Designing a nanobody against a LexA family protein

How does a binder grip a surface of strands and loops where oily side chains lie among charged and polar ones? Covering nonpolar atoms is generally favorable, but each polar group stripped of water needs a new partner. This is the problem posed by a site on a LexA family protein from Turicibacter sanguinis. None of these binders has been made or tested, and all structures and outcomes are computed predictions.

Target sequence: MRTNDEIIDLIIKLKNDKNMSLSELARQTGIAKSALSRYFNKSRQFPLNKANDFAKVLNTTSEYILGFDNTNDSIAKEPTIFNAVSFPQQITVYGKVCAGNGIEAFEDPIDEITNPYHRIKGDMFALQVDGDSMNNVVRSGMYAIIQKQSLVKNGEIAVILIDNEVGMLKRFFQLDNSTVVLKPDSTNSEHKTMIFEGNDINRLKILGRYIGQVSPMENLL

Starting nanobody: DVQLVESGGGLVQPGGSLRLSCAASGFTINDYLMGWFRQAPGKEREFIGTIYIKYDITWYAVSEKGRFTISRDNSKNTLYLQMNSLRPEDTAVYYCARWEGRGLTVPTEYWGQGTLVTVSS

Backbone model:
Amino acid sequence: MRTNDEIIDLIIKLKNDKNMSLSELARQTGIAKSALSRYFNKSRQFPLNKANDFAKVLNTTSEYILGFDNTNDSIAKEPTIFNAVSFPQQITVYGKVCAGNGIEAFEDPIDEITNPYHRIKGDMFALQVDGDSMNNVVRSGMYAIIQKQSLVKNGEIAVILIDNEVGMLKRFFQLDNSTVVLKPDSTNSEHKTMIFEGNDINRLKILGRYIGQVSPMENLL
Amino acid sequence: DVQLVESGGGLVQPGGSLRLSCAASGFTINDYLMGWFRQAPGKEREFIGTIYIKYDITWYAVSEKGRFTISRDNSKNTLYLQMNSLRPEDTAVYYCARWEGRGLTVPTEYWGQGTLVTVSS
Repeated sequence: MRTNDEIIDLIIKLKNDKNMSLSELARQTGIAKSALSRYFNKSRQFPLNKANDFAKVLNTTSEYILGFDNTNDSIAKEPTIFNAVSFPQQITVYGKVCAGNGIEAFEDPIDEITNPYHRIKGDMFALQVDGDSMNNVVRSGMYAIIQKQSLVKNGEIAVILIDNEVGMLKRFFQLDNSTVVLKPDSTNSEHKTMIFEGNDINRLKILGRYIGQVSPMENLL
Repeated sequence: DVQLVESGGGLVQPGGSLRLSCAASGFTINDYLMGWFRQAPGKEREFIGTIYIKYDITWYAVSEKGRFTISRDNSKNTLYLQMNSLRPEDTAVYYCARWEGRGLTVPTEYWGQGTLVTVSS
């Protein structure tokens, strides 16, 4: 098995052999360019669960990238019952989410964490909570795990865009066909309930549902 | 089983008052968005107001503000609609509902069978 530095050096070599830019590698693997930059400068550990994504793009195998099939085995013949390498599902934590031309944009990568909700179906993203508007549920500095979806139930917590600005966590309530209420859930009474009536509902976009939180590792230690 | 049973309807003169009840079973009314609707003959079902006790939400249709009041008795798991200054156009079947929004859609979860209110001299 290769070390992290050996994996990164190999990926850089394979990328350069194909005359591929960092931006093109990011596009083809589906990995944010900022995350790739941190892997390549070795400030963050290579995400082993994404080895197959790199292998497909670089025309090789995940076993080669990780160093399994080149580990000086004279004969590789074990019928491996190890049908799945049990890599934890990784997720990038961002500082904020905005909209650009109707497409969400994730900004300020902060961390890469194991997603404890990886068994739940659907796409997810993670945001660091900034502020105390939801502190009865999730405190400032915690990582919120969001399931991507455009619909939420009344009383669920959603990531909401207003006028395509920065996404915020609020409790969502649709009271009738023409009335939406966004409610904080906070010990700080200065956070106000927001009410959207009639055409003002069209200012809102739901990006996803809050499903849980993860503490930054530094707060656990 | 979820059940909603409305009662308290009847005949009342214009300018009168009436209190409707909605007895709920199979769930706790505090934990859901609850509401009152009405349907006059030949018309679509009309929203009156809603309450979500857990989140301290009470909201009324603009046309009904000030005449109708939603309240509850948690010990009886019962929702009330107090109707004052009744008019002939308030004649309708009144429904209690529990609904569950999904984004910007109105749910069709649970309805009672209704109670008739007739306002006439």

Numbering is sequential along each chain, with no antibody scheme. Mutations are always in the binder, and residues numbered 150 and above are always the target's. Each trial is built on and compared with the running best, initially the starting nanobody, and its mutations carry forward only if it ranks higher.

1. Q: The binder's Gly103, in CDR3, forms a backbone hydrogen bond with the target's Val152. What happens with tryptophan in place of Gly103? A: The variant ranks far lower, and no reliable pose emerges. Perhaps the loop, in this sequence context, cannot accommodate so large a ring.

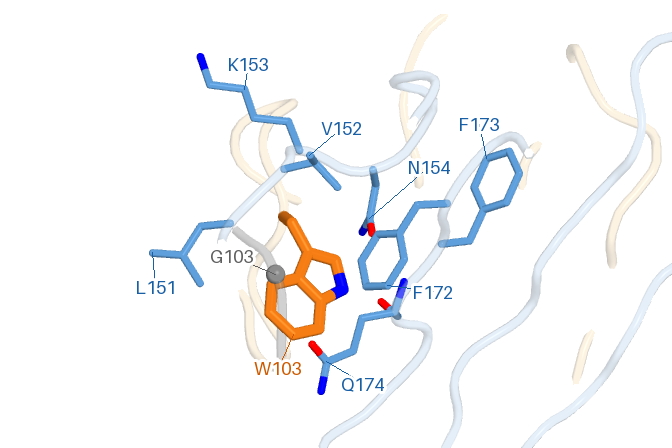
Tryptophan (orange) in place of Gly103 (gray), with target residues including Val152 and Phe172 (blue). Throughout, dashed lines are the polar contacts of just the one model drawn; some don't hold up in repeat predictions, and the text doesn't count them.

2. Q: Ile57 in CDR2 lies against Phe173, Leu175 and Lys183. In CDR3, Glu100 grazes Lys153 and Asn154, while Leu104 meets Phe172 and makes a backbone hydrogen bond to Gln174. What about leucine in place of Ile57, asparagine in place of Glu100 and isoleucine in place of Leu104? A: Together they rank lower. The binder's placement is uncertain, and no single mutation can be blamed.

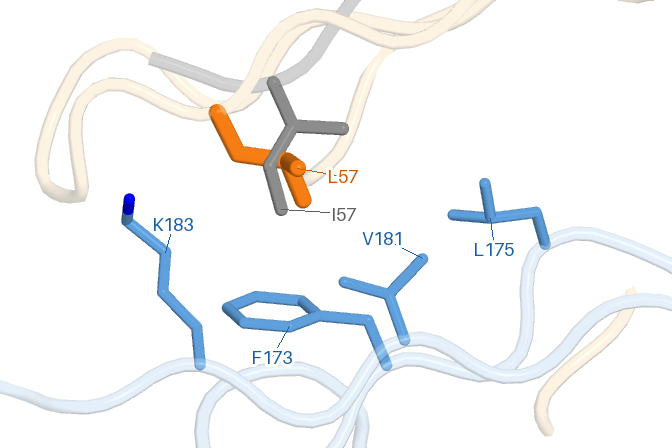
Leucine in place of Ile57, with target Phe173, Leu175 and Lys183.

3. Q: Arg102 in CDR3 brushes Leu151, Val152 and Lys153. How does asparagine in place of Arg102 fare? A: It ranks lower, without a dependable pose. Arginine's faint contacts do not explain this.

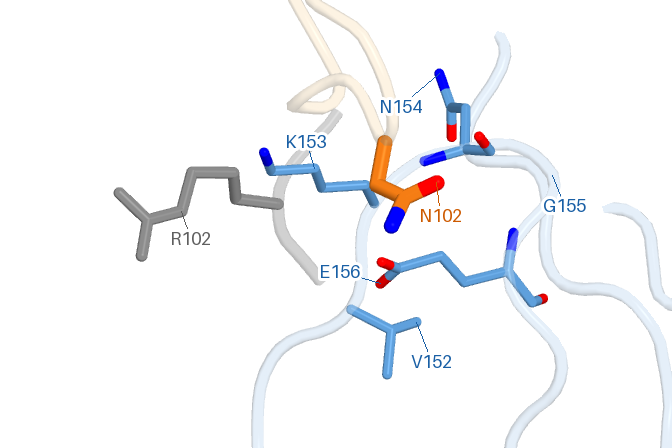
Asparagine in place of Arg102, with target Val152, Lys153 and Glu156.

4. Q: Leu33 in CDR1 rests on Leu175. Tyr55 in CDR2 covers Gly155, Arg171 and Phe173, with a hydrogen bond to Arg171 and a backbone one to Lys183; Leu104 engages Phe172 and Gln174. What follows from isoleucine in place of Leu33, phenylalanine in place of Tyr55 and glutamate in place of Leu104? A: This design ranks far lower and cannot be placed reliably. Losing a hydroxyl or putting charge beside Phe172 could contribute.

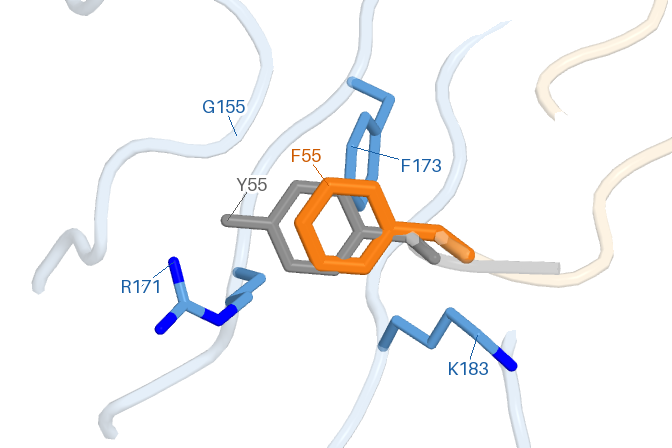
Phenylalanine in place of Tyr55, with target Arg171 and Phe173.

5. Q: Tyr55 engages Arg171 and its neighbors, Trp59 in CDR2 spans Leu175, Thr179, Ile195 and Glu197, and Arg102 skims the loop around Val152. What of tryptophan in place of Tyr55, histidine in place of Trp59 and phenylalanine in place of Arg102? A: The combination ranks higher and becomes the running best. Trp55 lies on Arg171 and Phe173 without tyrosine's hydrogen bonds. His59 touches Leu175 and hydrogen-bonds to Asp176 and Thr179, Phe102 covers Gln174 through Asn177, and the binder's Trp99 loses its packing against Leu175. Histidine plausibly suits its polar neighbors, but the credit is shared.

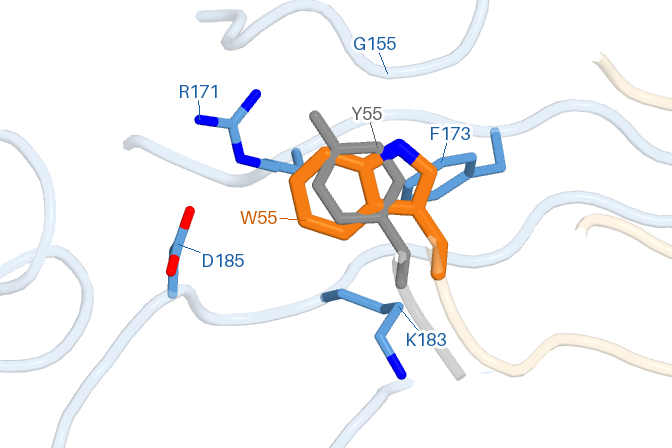
Tryptophan in place of Tyr55, with target Arg171 and Phe173.

6. Q: Ile57 contacts Phe173, Leu175 and Lys183; in CDR3, Trp99 grazes Leu175, and Gly103 now brushes Leu151 and Gln174. What comes of leucine in place of Ile57, leucine in place of Trp99 and tryptophan in place of Gly103? A: The result ranks lower. In a shifted pose, Leu57 meets Phe173 and Val181, Leu99 skims Asn154, and Trp103 reaches Leu151, Phe172, Val180, Ile201 and Ile206. Phe102 leaves Gln174 through Asp176, but the contacts alone do not settle the cause.

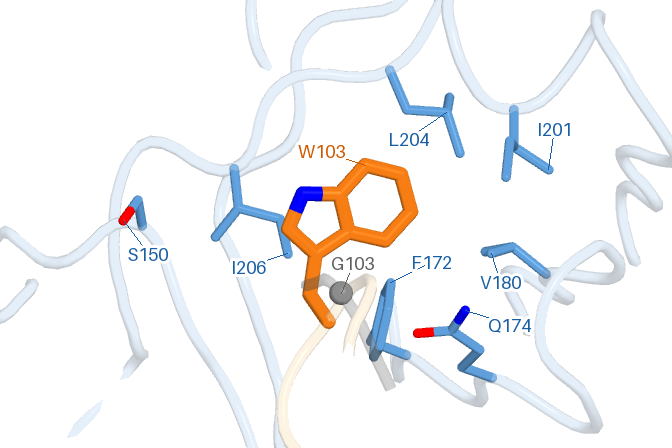
Tryptophan in place of Gly103, with target Phe172, Val180 and Ile201.

7. Q: Thr50 in CDR2 only just reaches Leu175. What does tryptophan in place of Thr50 do? A: It ranks far lower, with no trustworthy pose. There is probably too little room for the ring.

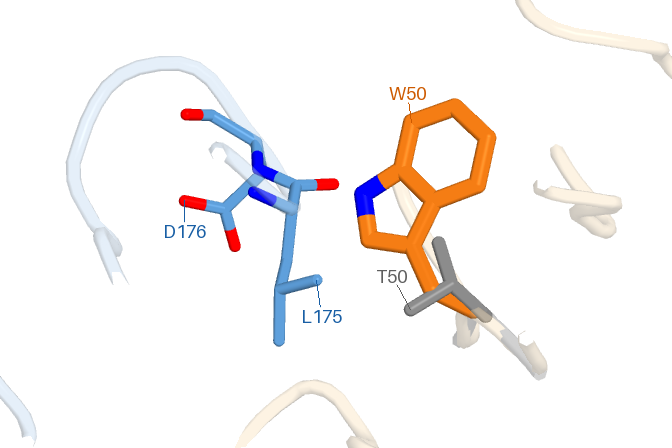
Tryptophan in place of Thr50, with target Leu175 and Asp176.

8. Q: Trp55 covers Arg171 and Phe173, Glu100 grazes Lys153 and Asn154, and Thr105 in CDR3 skims residues including Phe172 and Gln174. How about tyrosine in place of Trp55, serine in place of Glu100 and glycine in place of Thr105? A: This set ranks lower. Tyr55 regains its hydrogen bonds, Ser100 makes backbone hydrogen bonds with Asn154, and Gly105 has no lasting contact. Reduced ring area or a floppier loop may outweigh the added bonds.

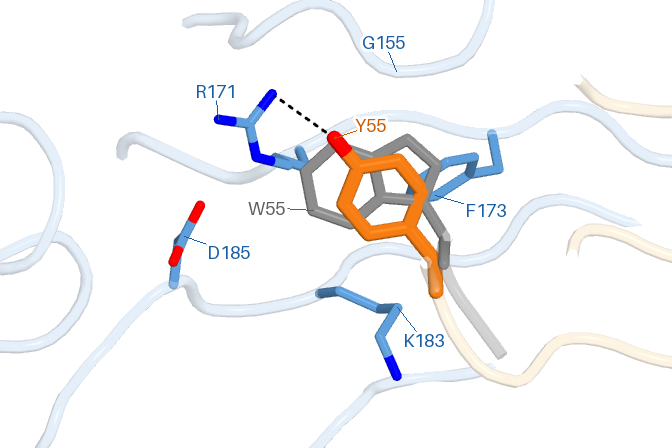
Tyrosine in place of Trp55, with target Arg171, Phe173 and Lys183.

9. Q: Phe102 covers Gln174 through Asn177, while Gly103 and Thr105 both brush Leu151 and Gln174. Where do glutamine in place of Phe102, glutamine in place of Gly103 and tyrosine in place of Thr105 lead? A: To a design that ranks lower. The pose moves, leaving Gln102 against Val152 and Lys153, Gln103 without a stable partner, and Tyr105 grazing Gln174 and Asn177. The glutamines may bury too little nonpolar surface.

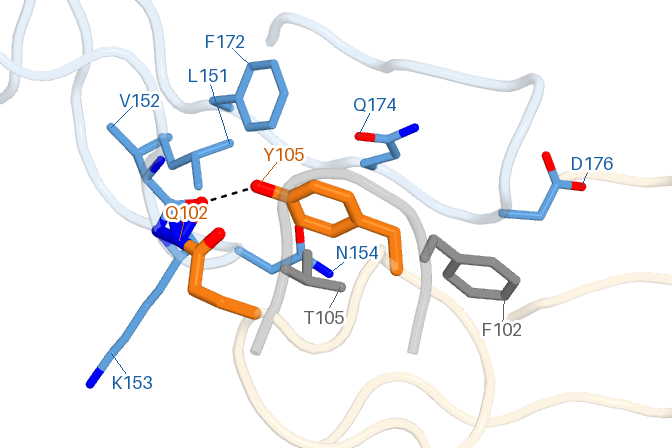
Glutamine in place of Phe102 and tyrosine in place of Thr105, with target Val152 and Gln174.

10. Q: Given those same contacts, what about tryptophan in place of Phe102, alanine in place of Gly103 and asparagine in place of Thr105? A: These also rank lower. Trp102 lies along Leu151 through Lys153, Ala103 meets Phe172 and bonds to Val152's backbone, and Asn105 skims Leu151 and Gln174. Possibly these gains do not repay leaving Phe102's patch.

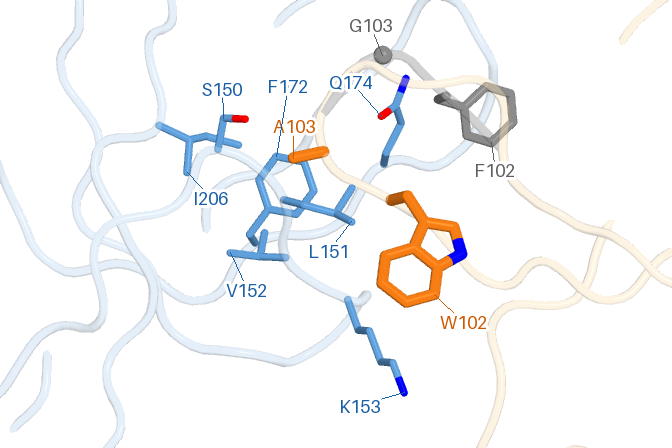
Tryptophan in place of Phe102 and alanine in place of Gly103, with target Val152 and Phe172.

11. Q: Ile57 contacts Phe173, Leu175 and Lys183, Gly103 brushes Leu151 and Gln174, and Pro107 in CDR3 has no persistent target contact. What happens with leucine in place of Ile57, tryptophan in place of Gly103 and serine in place of Pro107? A: Ranking higher, this becomes the running best. The binder repositions, and Trp103 nestles among Phe172, Val180, Ile201, Leu204 and Ile206, its backbone bonded to Val152's. Leu57 meets Phe173, Val181 and Lys183, Gly101 pairs with Asn154's backbone, Phe102 moves to Lys153, and Val106 reaches Asp176. Ser107 stays unengaged, but removing proline's constraint may help the loop seat tryptophan.

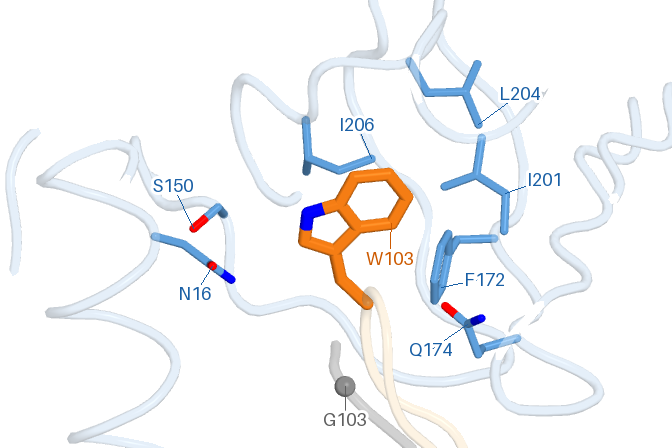
Tryptophan in place of Gly103, with target Phe172, Ile201 and Leu204.

12. Q: Gly101 in CDR3 hydrogen-bonds to Asn154, backbone to backbone. How does isoleucine in place of Gly101 fare? A: It ranks far lower. The pose changes, Ile101 merely grazes Asn154 and Gln174, and Trp103 gains Leu151 but loses Ile201, Leu204 and its Val152 bond. The loop likely needs glycine's small size or backbone freedom.

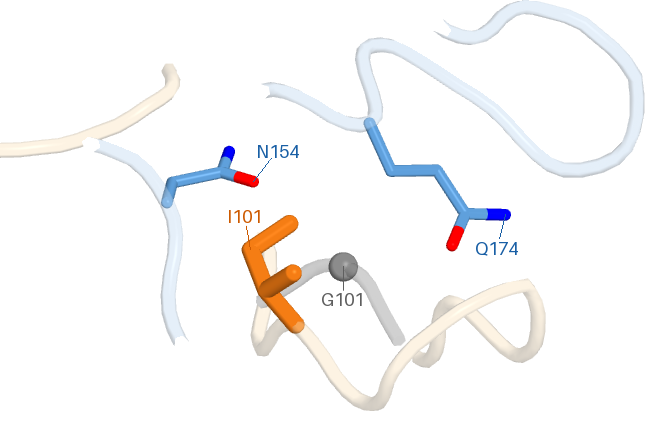
Isoleucine in place of Gly101, with target Asn154 and Gln174.

13. Q: Tyr52 in CDR2 rests on Phe173, Leu104 has its backbone bond to Gln174, and Thr105 skims Gln174 and Asn177. What of aspartate in place of Tyr52, phenylalanine in place of Leu104 and tyrosine in place of Thr105? A: The trio ranks far lower and yields no convincing pose. Charge beside Phe173 or crowding in CDR3 could be responsible.

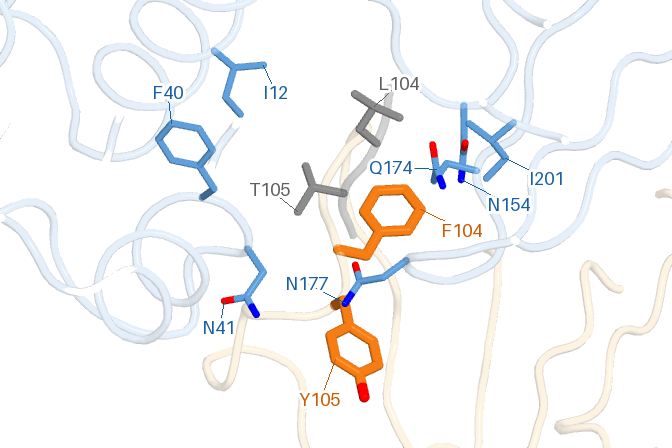
Phenylalanine in place of Leu104 and tyrosine in place of Thr105, with target Gln174 and Asn177.

14. Q: Trp99 now has no consistent target contact. What does leucine in place of Trp99 do? A: It ranks higher and joins the running best. Leu99 also lacks a target partner, so contacts do not explain the gain. This design differs from that of trial 6 only by Ser107, which suggests that serine helps indirectly, through loop shape.

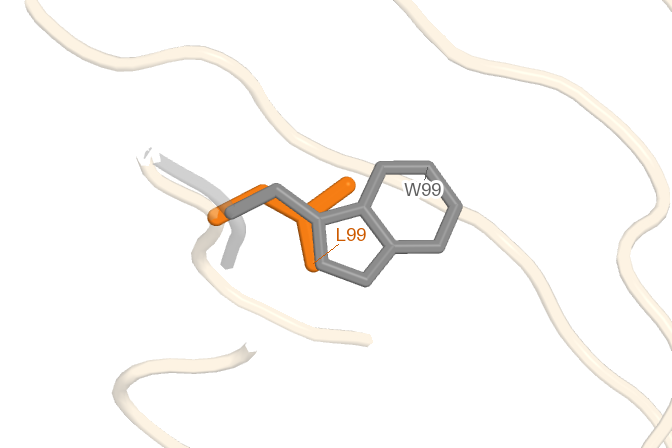
Leucine in place of Trp99, with no target residue near enough to draw.

15. Q: Phe102 leans on Lys153, Trp103 occupies the nonpolar patch around Phe172, and Leu104 bonds to Gln174. What follows from aspartate in place of Phe102, methionine in place of Trp103 and glutamate in place of Leu104? A: The variant ranks far lower. Asp102 makes only glancing contacts, and Glu104 trades the Gln174 bond for contact with Leu151. Met103 touches Leu151, Phe172, Leu204 and Ile206 but loses Val180, Ile201 and the Val152 bond. A slimmer side chain flanked by charges probably suits this oily patch poorly.

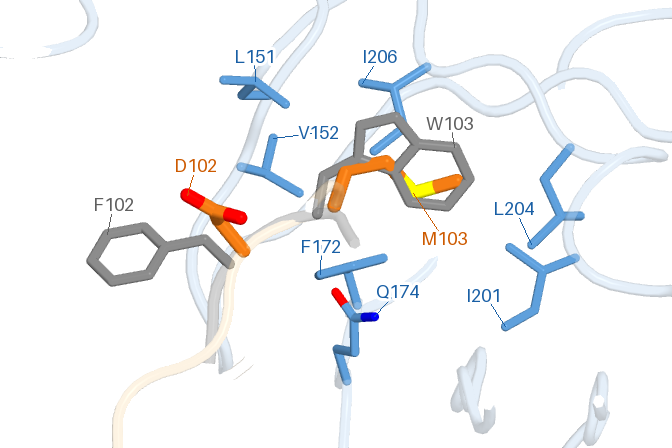
Methionine in place of Trp103 and aspartate in place of Phe102, with target Phe172 and Ile206.

16. Q: Trp103 contacts Phe172, Val180, Ile201, Leu204 and Ile206 and bonds to Val152. What about glycine in place of Trp103? A: The reversal ranks far lower. The Val152 bond survives, but the nonpolar contacts vanish, as does Leu104's bond to Gln174. In this loop the ring appears to be an anchor.

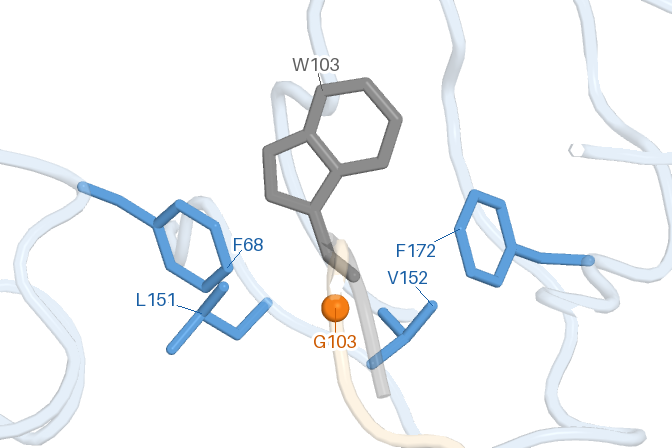
Glycine in place of Trp103, with target Val152 and Phe172.

17. Q: Leu33 rests on Leu175. How does serine in place of Leu33 compare? A: It ranks lower. Ser33 loses touch with the target, Thr50 trades its hydrogen bond to Leu175's backbone for simple contact, Tyr52 leaves Asn154, and Leu57 leaves Leu175. Serine seems too small and polar to help enclose that leucine.

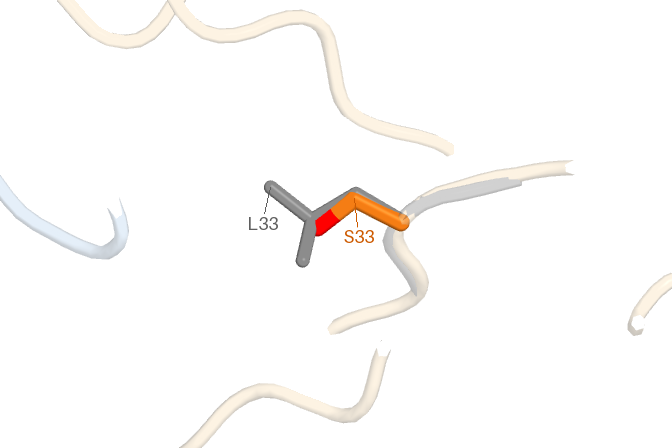
Serine in place of Leu33, with no target residue near enough to draw.

The overall best comes from trial 14. It ranks far higher than the start, has a confidently predicted interface, and carries Trp55, Leu57, His59, Leu99, Phe102, Trp103 and Ser107.

Final sequence: DVQLVESGGGLVQPGGSLRLSCAASGFTINDYLMGWFRQAPGKEREFIGTIYIKWDLTHYAVSEKGRFTISRDNSKNTLYLQMNSLRPEDTAVYYCARLEGFWLTVSTEYWGQGTLVTVSS

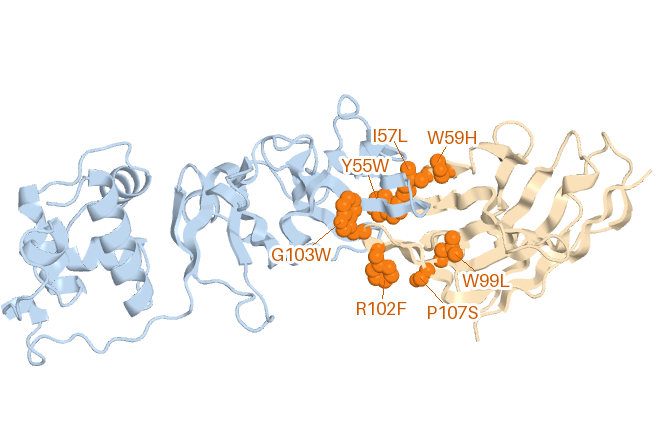
The final complex, with the target pale blue, the binder pale orange and side chains changed from the start as orange spheres.

The predictions favor nonpolar contact bordered by hydrogen bonds. In CDR3, that means tryptophan at 103 against the target's Phe172, Val180, Ile201, Leu204 and Ile206, glycine at 101, and backbone bonds to Val152, Asn154 and Gln174. The tryptophan depends on context, ranking far lower alone in the starting nanobody, so serine at 107 and leucine at 99 are worth keeping with it. Around the target's Phe173 and Leu175, the favored design has leucines at 33 and 57, aromatic rings at 52 and 55, and a histidine at 59 bonded to Asp176 and Thr179, though of these only position 33 is varied alone. The predictions disfavor bulk at 50 or 101, shrinking 33 or the seated 103, and, on the weaker evidence of combined mutations, acidic residues at 52, 102 and 104.